Designing a nanobody against a histidine kinase domain from Filimonas

The target was a Filimonas protein containing a signal transduction histidine kinase dimerisation/phosphoacceptor domain, and the sequence used may represent just one domain of it.

Target sequence: MHMPASKSDIETLREHFLAMQQQLYQKEKALLQLKHDLKTPLTSIQLIAEFMLNNQEGDITEERKQLGMIVACCQQINQRLEQTPVANIPL

The site lay along two helical stretches, roughly K39 to N54 and E62 to Q76, and the loop between them. Its middle was hydrophobic, formed by L47, I48, F51 and M69, with polar and charged residues around the edges.

Starting nanobody sequence: EVQLVESGGGQVETGGSLRLSCQASGSIDSIGFMAWFRQRPGKEREFVATIRISSGRTTYGSSVKGRFTISRDNAKSTVYLQMNSLKPEDTAVYYCYALMPLSGSWGQGTQVTVSS

Modelled complex:
């Protein structure tokens, strides 16, 4: 049989609840930052692809440069994902 | 690491024109593309226009083709968006974007408001 015996027990529970809310807030901020960090290279890929679809160059060197930029954006996405392993997210 | 500063936003009546400017603070030679995006109220950021810096070639979003023109002045490290025949639907925050081979940078945005 467990009953709260004092104000100290209630304050301890409140402190645990507030700490959990702070942790949730920090995780939410981290997810928003990840979303932002991924959206930029994704935007670049979309931009280059739309440009290539609407501009037929005929110059293989220029087309290779544009594809190289897309590959670099993909590498940025992969690097950002590797920097955020699930096991390292604080609980 | 290019810093971008947009200007030229404001309020204009339907059918009017505005010219936006985006000045880059660093060397433009390493910039592959410069572009304009916009975020209409309650909507996600959407593509408006882009220019390939090396060639000067351009591409436009379907909703603005024929009304908007993107151009550049390499000597001033500046890209422009000439907006003609403006509609209330063009009301948005307009963002400049610079794509380098290994990175991309956003400006802070400039508000365009088209009144009926």
């Amino acid at each position: 049989m467990h009953m709260p015996a004092s104000k100290s027990d209630i304050e301890t529970l409140r402190e645990h609840f507030l700490a959990m809310q702070q942790q949730l807030y920090q995780k939410e901020k981290a997810l928003l930052q990840l979303k932002h960090d991924l959206k930029t290279p994704l935007t670049s890929i979309q931009l280059i692809a739309e440009f290539m679809l609407n501009n037929q160059e005929g110059d293989i060197t220029e087309e290779r440069k544009q594809l190289g930029m897309i590959v670099a954006c993909c590498q940025q996405i992969n690097q950002r994902l590797e920097q955020t392993p699930v096991a390292n997210i604080p609980l | 690491e290019v810093q971008l500063v947009e200007s030229g936003g404001g309020q204009v009546e339907t059918g009017g024109s505005l010219r936006l400017s985006c000045q880059a603070s660093g060397s433009i030679d390493s910039i592959g593309f410069m572009a304009w995006f916009r975020q209409r109220p309650g909507k996600e950021r959407e593509f408006v226009a882009t220019i390939r810096i090396s060639s000067g070639r351009t591409t436009y979003g379907s909703s603005v083709k024929g009304r908007f023109t993107i151009s550049r002045d390499n000597a001033k490290s500046t890209v422009y968006l000439q907006m003609n025949s403006l509609k209330p639907e063009d009301t948005a925050v307009y963002y400049c974007y610079a794509l380098m081979p290994l990175s991309g940078s956003w400006g802070q945005g400039t508000q365009v408001t088209v009144s009926s």

Residues are numbered sequentially along each chain, without an antibody numbering scheme. All structures and binding changes described here were computational predictions, not observations.

At the start, binder F33 in CDR1 lay across the hydrophobic middle. CDR2 faced target F51 and the loop, while CDR3 reached from target T40 to Q76. Each trial made substitutions in the parent sequence, meaning the best design up to that point, and was compared with it.

Trial 1. Consequence of Y97->W and P101->Y: weakened binding, as predicted by the model. In CDR3, binder Y97 had hydrogen-bonded to target S44 and the backbone of T40. Tryptophan, which has no hydroxyl, lost those bonds and rested against target T43, S44 and L47. Binder Y101 made firmer contact with target M69 than proline had. The added packing may not have repaid the lost hydrogen bonds, and neither substitution was kept.

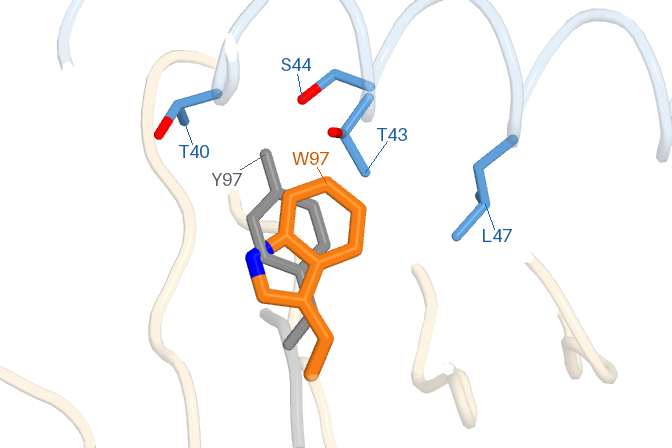
Y97->W beside target T40, T43, S44 and L47, with the old side chain gray, the new one orange and target residues blue. Throughout, dashed lines are the polar contacts of just the one model drawn; the description keeps to bonds found in a majority of the models.

Trial 2. Here's the takeaway for R52->S and Y97->W: predicted binding deteriorated sharply. The model could not place this variant reliably, so there were no new contacts to read. In the parent sequence, CDR2 residue R52 lay against target F51 and formed a salt bridge with E62. Serine is too short and lacks the charge for that role, a plausible cause, although the Y97 hydroxyl went at the same time. The pair was discarded.

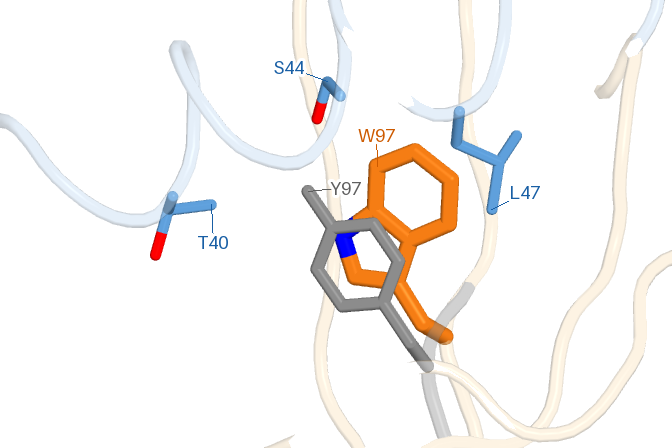
Y97->W with target T40, S44 and L47.

Trial 3. Here is the call for G32->L, F33->W and T50->I: computed binding was down. Binder L32 reached target M69, where glycine had made no lasting contact. However, W33 gave up target L47 while picking up Q66, and I50 no longer touched target F51. The backbone of binder T58 also lost its hydrogen bond to target N55. Extra hydrophobic bulk seemed to have disturbed the fit around the middle of the site, and the parent sequence stayed.

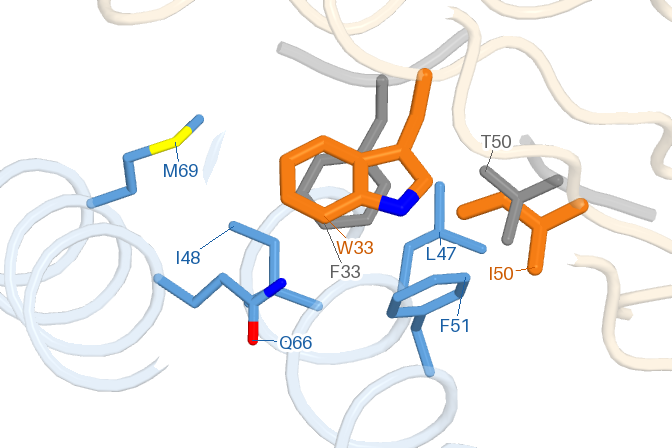
F33->W and T50->I among target L47, I48, F51, Q66 and M69.

Trial 4. Consequence of L99->E and G104->A: greatly weakened binding in the prediction, with no dependable structure for the complex. Binder L99 had nestled against target S44, L47 and I48, whereas G104 only brushed T40. Burying a carboxylate beside hydrocarbon side chains costs it its water and offers no compensating charge. That made glutamate the likelier culprit, though it was not tested alone. Both substitutions were dropped.

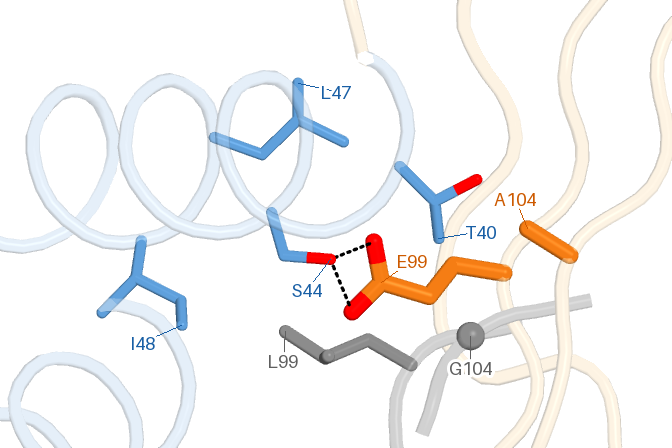
L99->E and G104->A near target T40, S44, L47 and I48.

Trial 5. Here's the takeaway for R52->F and G104->Y: modelled binding deteriorated severely. No trustworthy arrangement of the two chains emerged. Phenylalanine might in principle have stacked on target F51, but it could not replace the salt bridge to target E62. The large ring at binder position 104 may also have contributed. As in trial 2, removing the charge at binder position 52 accompanied a large loss, and the variant was set aside.

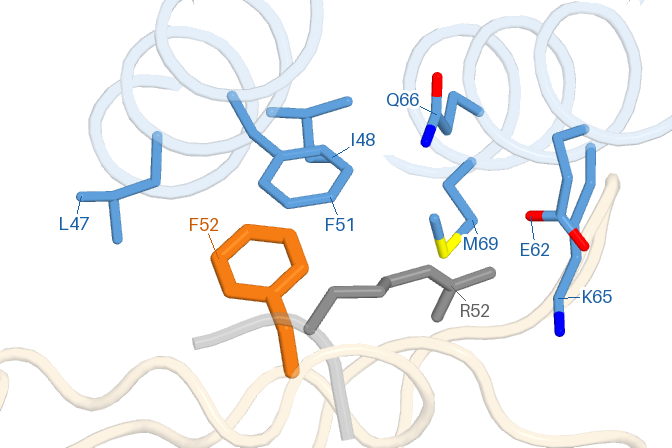
R52->F with target L47, I48, F51, E62, K65, Q66 and M69.

Trial 6. Here is the call for P101->Y and L102->S: predicted binding was up. Binder P101 had only grazed target M69 and A72, but the tyrosine ring lay across G68, M69 and A72. Glycine and alanine leave a shallow patch on a helix that can suit a flat ring. Binder S102 kept the backbone hydrogen bond to target Q76, added another through its side chain, and settled against A72 and C73. Since Y101 had covered less of the helix in trial 1, its smaller neighbour may have helped it seat. This variant became the parent sequence.

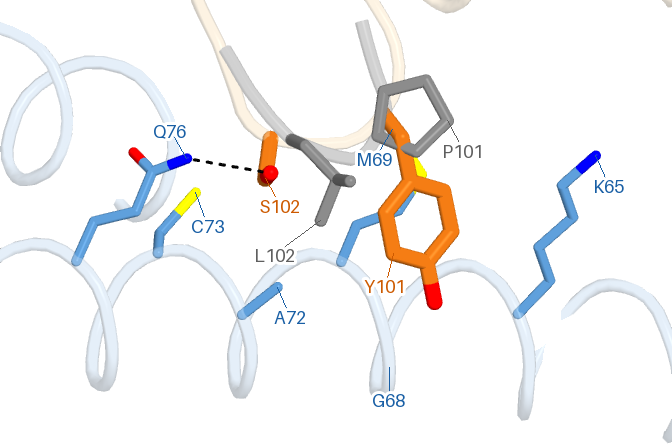
P101->Y and L102->S against target K65, G68, M69, A72, C73 and Q76.

Trial 7. Consequence of R57->H and Y101->K: binding was predicted to weaken. Binder R57 in CDR2 had touched target F51 and N55 and formed a salt bridge with E57. Histidine, shorter and mostly uncharged, kept only F51. Binder K101 hardly met target M69, leaving the patch at G68 and A72 uncovered. Either loss could have accounted for the decline, and the parent sequence was retained.

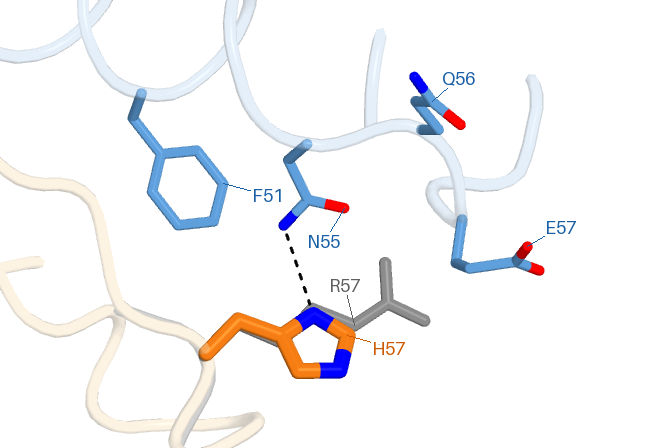
R57->H near target F51, N55, Q56 and E57.

Trial 8. Here's the takeaway for R52->K, S102->L and S103->H: computed binding deteriorated. Binder K52 preserved the salt bridge to target E62, added one to E57 and hydrogen-bonded to Q66, so its contacts did not explain the drop. Restoring binder L102 removed the side-chain hydrogen bond to target Q76, and Y101 slipped off target G68 and A72. Binder H103 found no stable partner. This supported the inference that a small residue at binder position 102 helped the neighbouring ring. None of the three was kept.

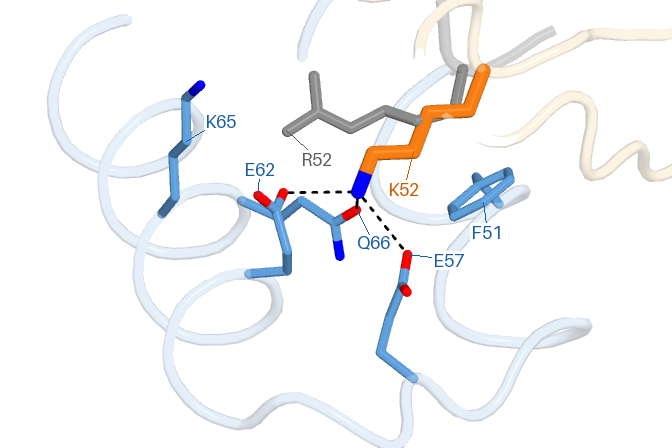
R52->K with target F51, E57, E62, K65 and Q66.

Trial 9. Here is the call for F33->Y, T59->V and S103->H: binding was down in the model. Binder Y33 gained a hydrogen bond to target Q66 but left L47 and I48, as though its hydroxyl had drawn the ring toward the polar edge. Valine at binder position 59 matched threonine's shape and still met target F51 and N54, but could not hydrogen-bond to N55. Binder H103 again made no lasting contact. The loss of central packing was a plausible cause, and the parent sequence stood.

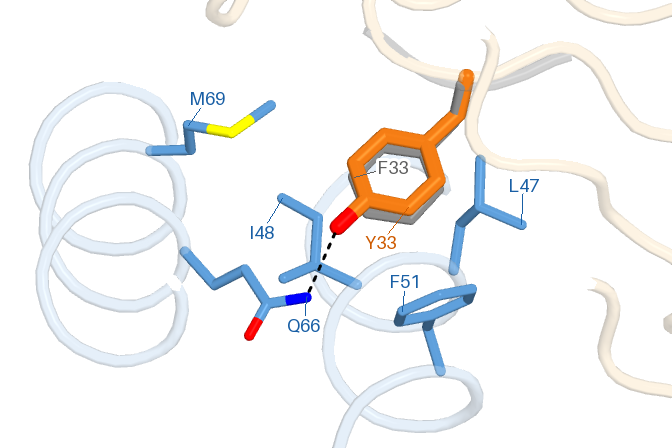
F33->Y among target L47, I48, F51, Q66 and M69.

Trial 10. Consequence of F33->G, A35->I and Y101->W: a large predicted weakening, with no reliable placement on the target. Glycine removed the binder ring that had spanned target L47, I48, F51 and M69, probably leaving a cavity. Isoleucine added bulk where binder A35 already met target L47, and tryptophan enlarged the ring at binder position 101. Their separate effects could not be resolved, and all were discarded.

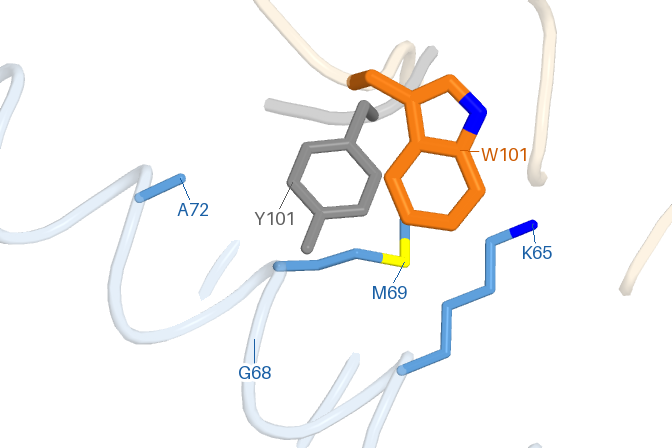
Y101->W, with the variant laid onto the earlier design's pose, beside target K65, G68, M69 and A72.

Trial 11. Here's the takeaway for Y97->S and S103->Q: predicted binding deteriorated greatly. Binder Y97 had lain against target T40, T43 and L47 and supplied hydrogen bonds to T40 and S44. Serine kept a hydroxyl but lacked the reach to hold any of these contacts. Binder Q103 only skimmed target Q76, just as serine had. The loss therefore pointed mainly to the missing ring at binder position 97. The variant was not carried forward.

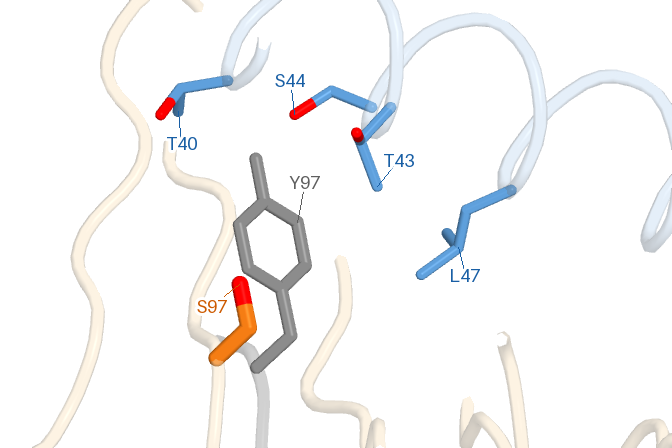
Y97->S with target T40, T43, S44 and L47.

Trial 12. Here is the call for R57->Q, Y101->E and S102->N: modelled binding was down. Neutral Q57 in the binder lost the salt bridge to target E57, although binder R52 picked up that partner. Binder E101 scarcely reached target M69, and N102 kept only the backbone hydrogen bond to target Q76. Binder F33 also came away from target I48 and M69. With trial 7, this suggested that a flexible side chain of either charge was a poor replacement for the ring at binder position 101. The parent sequence was unchanged.

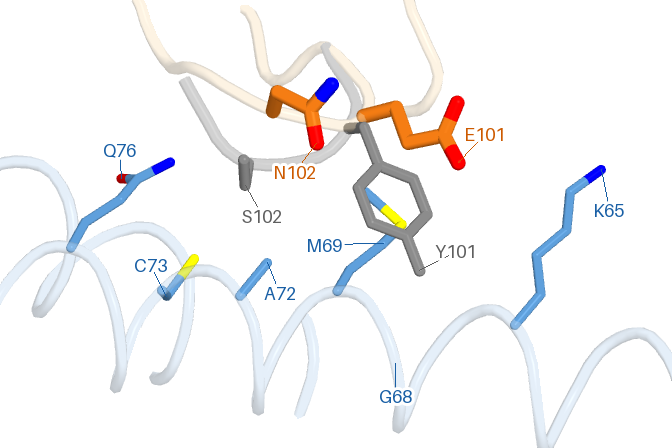
Y101->E and S102->N near target K65, G68, M69, A72, C73 and Q76.

Trial 13. Consequence of T50->Y and R57->N: much weaker computed binding. The model found no convincing way to dock this variant. Binder T50 had sat against target L47 and F51, where a tyrosine ring may have had too little room. Asparagine at binder position 57 also removed the charge that paired with target E57. Both substitutions were dropped.

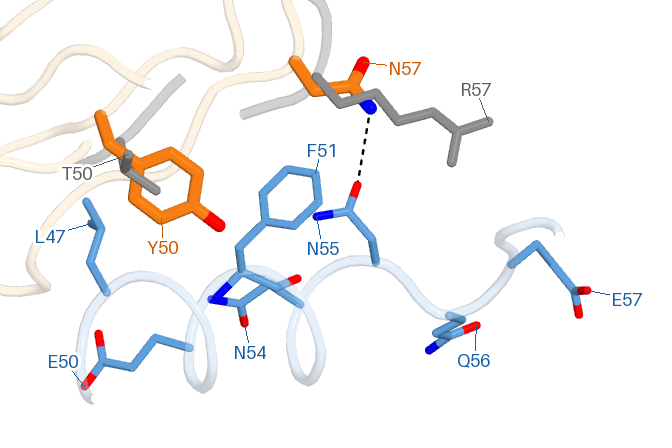
T50->Y and R57->N with target L47, E50, F51, N54, N55, Q56 and E57.

Trial 14. Here's the takeaway for G32->D, T59->H and Y97->W: predicted binding improved. Binder D32 touched target M69 and formed a salt bridge with K65, a positive charge that had sat close to binder R52. Binder H59 gave up the hydrogen bond to target N55 but extended its packing from F51 and N54 to E50. Binder W97 lost tyrosine's hydrogen bonds, as in trial 1, while staying against target S44 and L47. Given its earlier appearances, tryptophan may simply have been tolerated while its companions supplied the gain. All three entered the parent sequence.

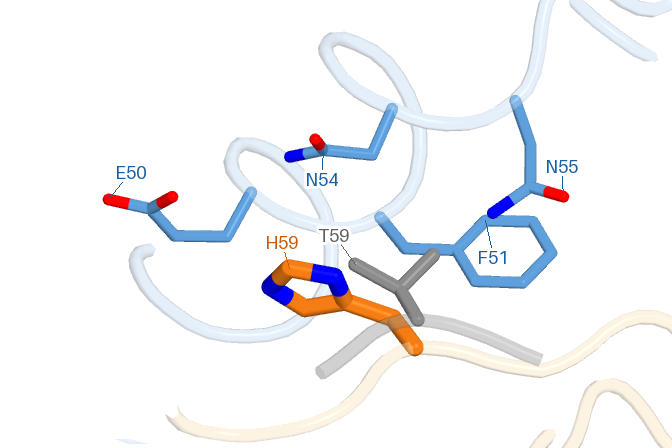
T59->H beside target E50, F51, N54 and N55.

Trial 15. Here is the call for S103->R and G104->T: computed binding was up. Binder R103 only brushed target Q76, as serine had, and T104 lightly touched target S44 as well as T40. Binder L99 actually lost its contact with target S44. These contacts did not explain the gain. The pair was carried into the parent sequence.

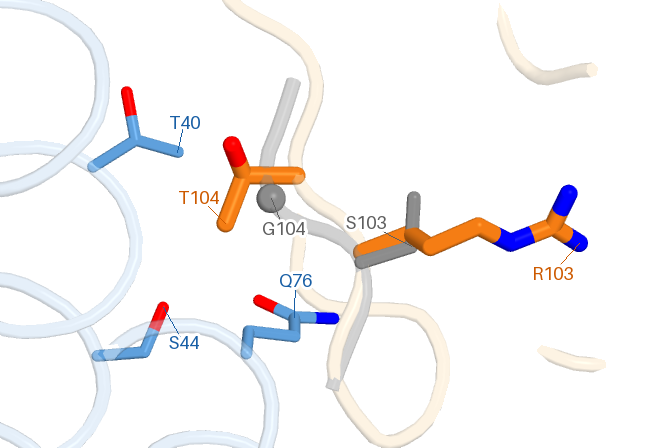
S103->R and G104->T near target T40, S44 and Q76.

Trial 16. Consequence of R57->N and T104->Y: weakened binding, according to the model. Binder R57 had lain along target F51, N55 and E57, with a hydrogen bond to the backbone of Q56 and a salt bridge to E57. Asparagine retained only F51. Binder Y104 gained firmer contact with target T40, but this apparently did not offset losing the grip on the loop. Neither substitution was kept.

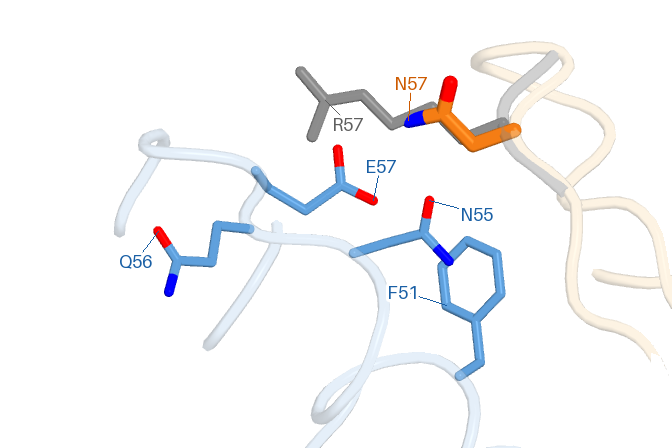
R57->N with target F51, N55, Q56 and E57.

The best design overall came from trial 15. It carried G32->D, T59->H, Y97->W, P101->Y, L102->S, S103->R and G104->T. It was predicted to bind far better than the starting nanobody, and its interface was modelled with confidence.

Final nanobody sequence: EVQLVESGGGQVETGGSLRLSCQASGSIDSIDFMAWFRQRPGKEREFVATIRISSGRTHYGSSVKGRFTISRDNAKSTVYLQMNSLKPEDTAVYYCWALMYSRTSWGQGTQVTVSS

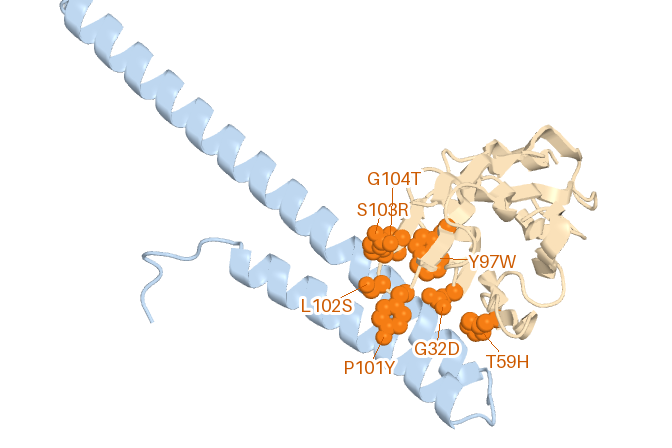
The whole final complex, with the target pale blue, the binder pale orange and the side chains that differ from the start shown as orange spheres.

What did this target want from a binder? Because substitutions always came in groups, the preferences at single positions remained inferences. The predictions favored a hydrophobic centre, with binder F33 over target L47, F51 and M69, L99 against target I48, and an aromatic ring at binder position 97 beside target S44 and L47. Framework residues F37 and F47 of the binder, and the compact T50, completed the cover of target L47.

Around that centre, the predictions favored complementary charges: binder D32 with target K65, a positive residue at binder position 52 with target E62, and binder R57 with target E57. Binder E44, never varied, paired with target K39. They also favored binder H59 along target E50, F51 and N54, and binder Y101 over target G68, M69 and A72, next to a small S102 hydrogen-bonded to target Q76. Binder R103 and T104 helped as a pair without a clear structural reason.

The changes to avoid, on these predictions, were removing the ring at binder position 33 or 97, swapping F33 for a larger or more polar ring, enlarging position 50, putting charge at 99 or 101, and giving up the positive charge at 52 or 57.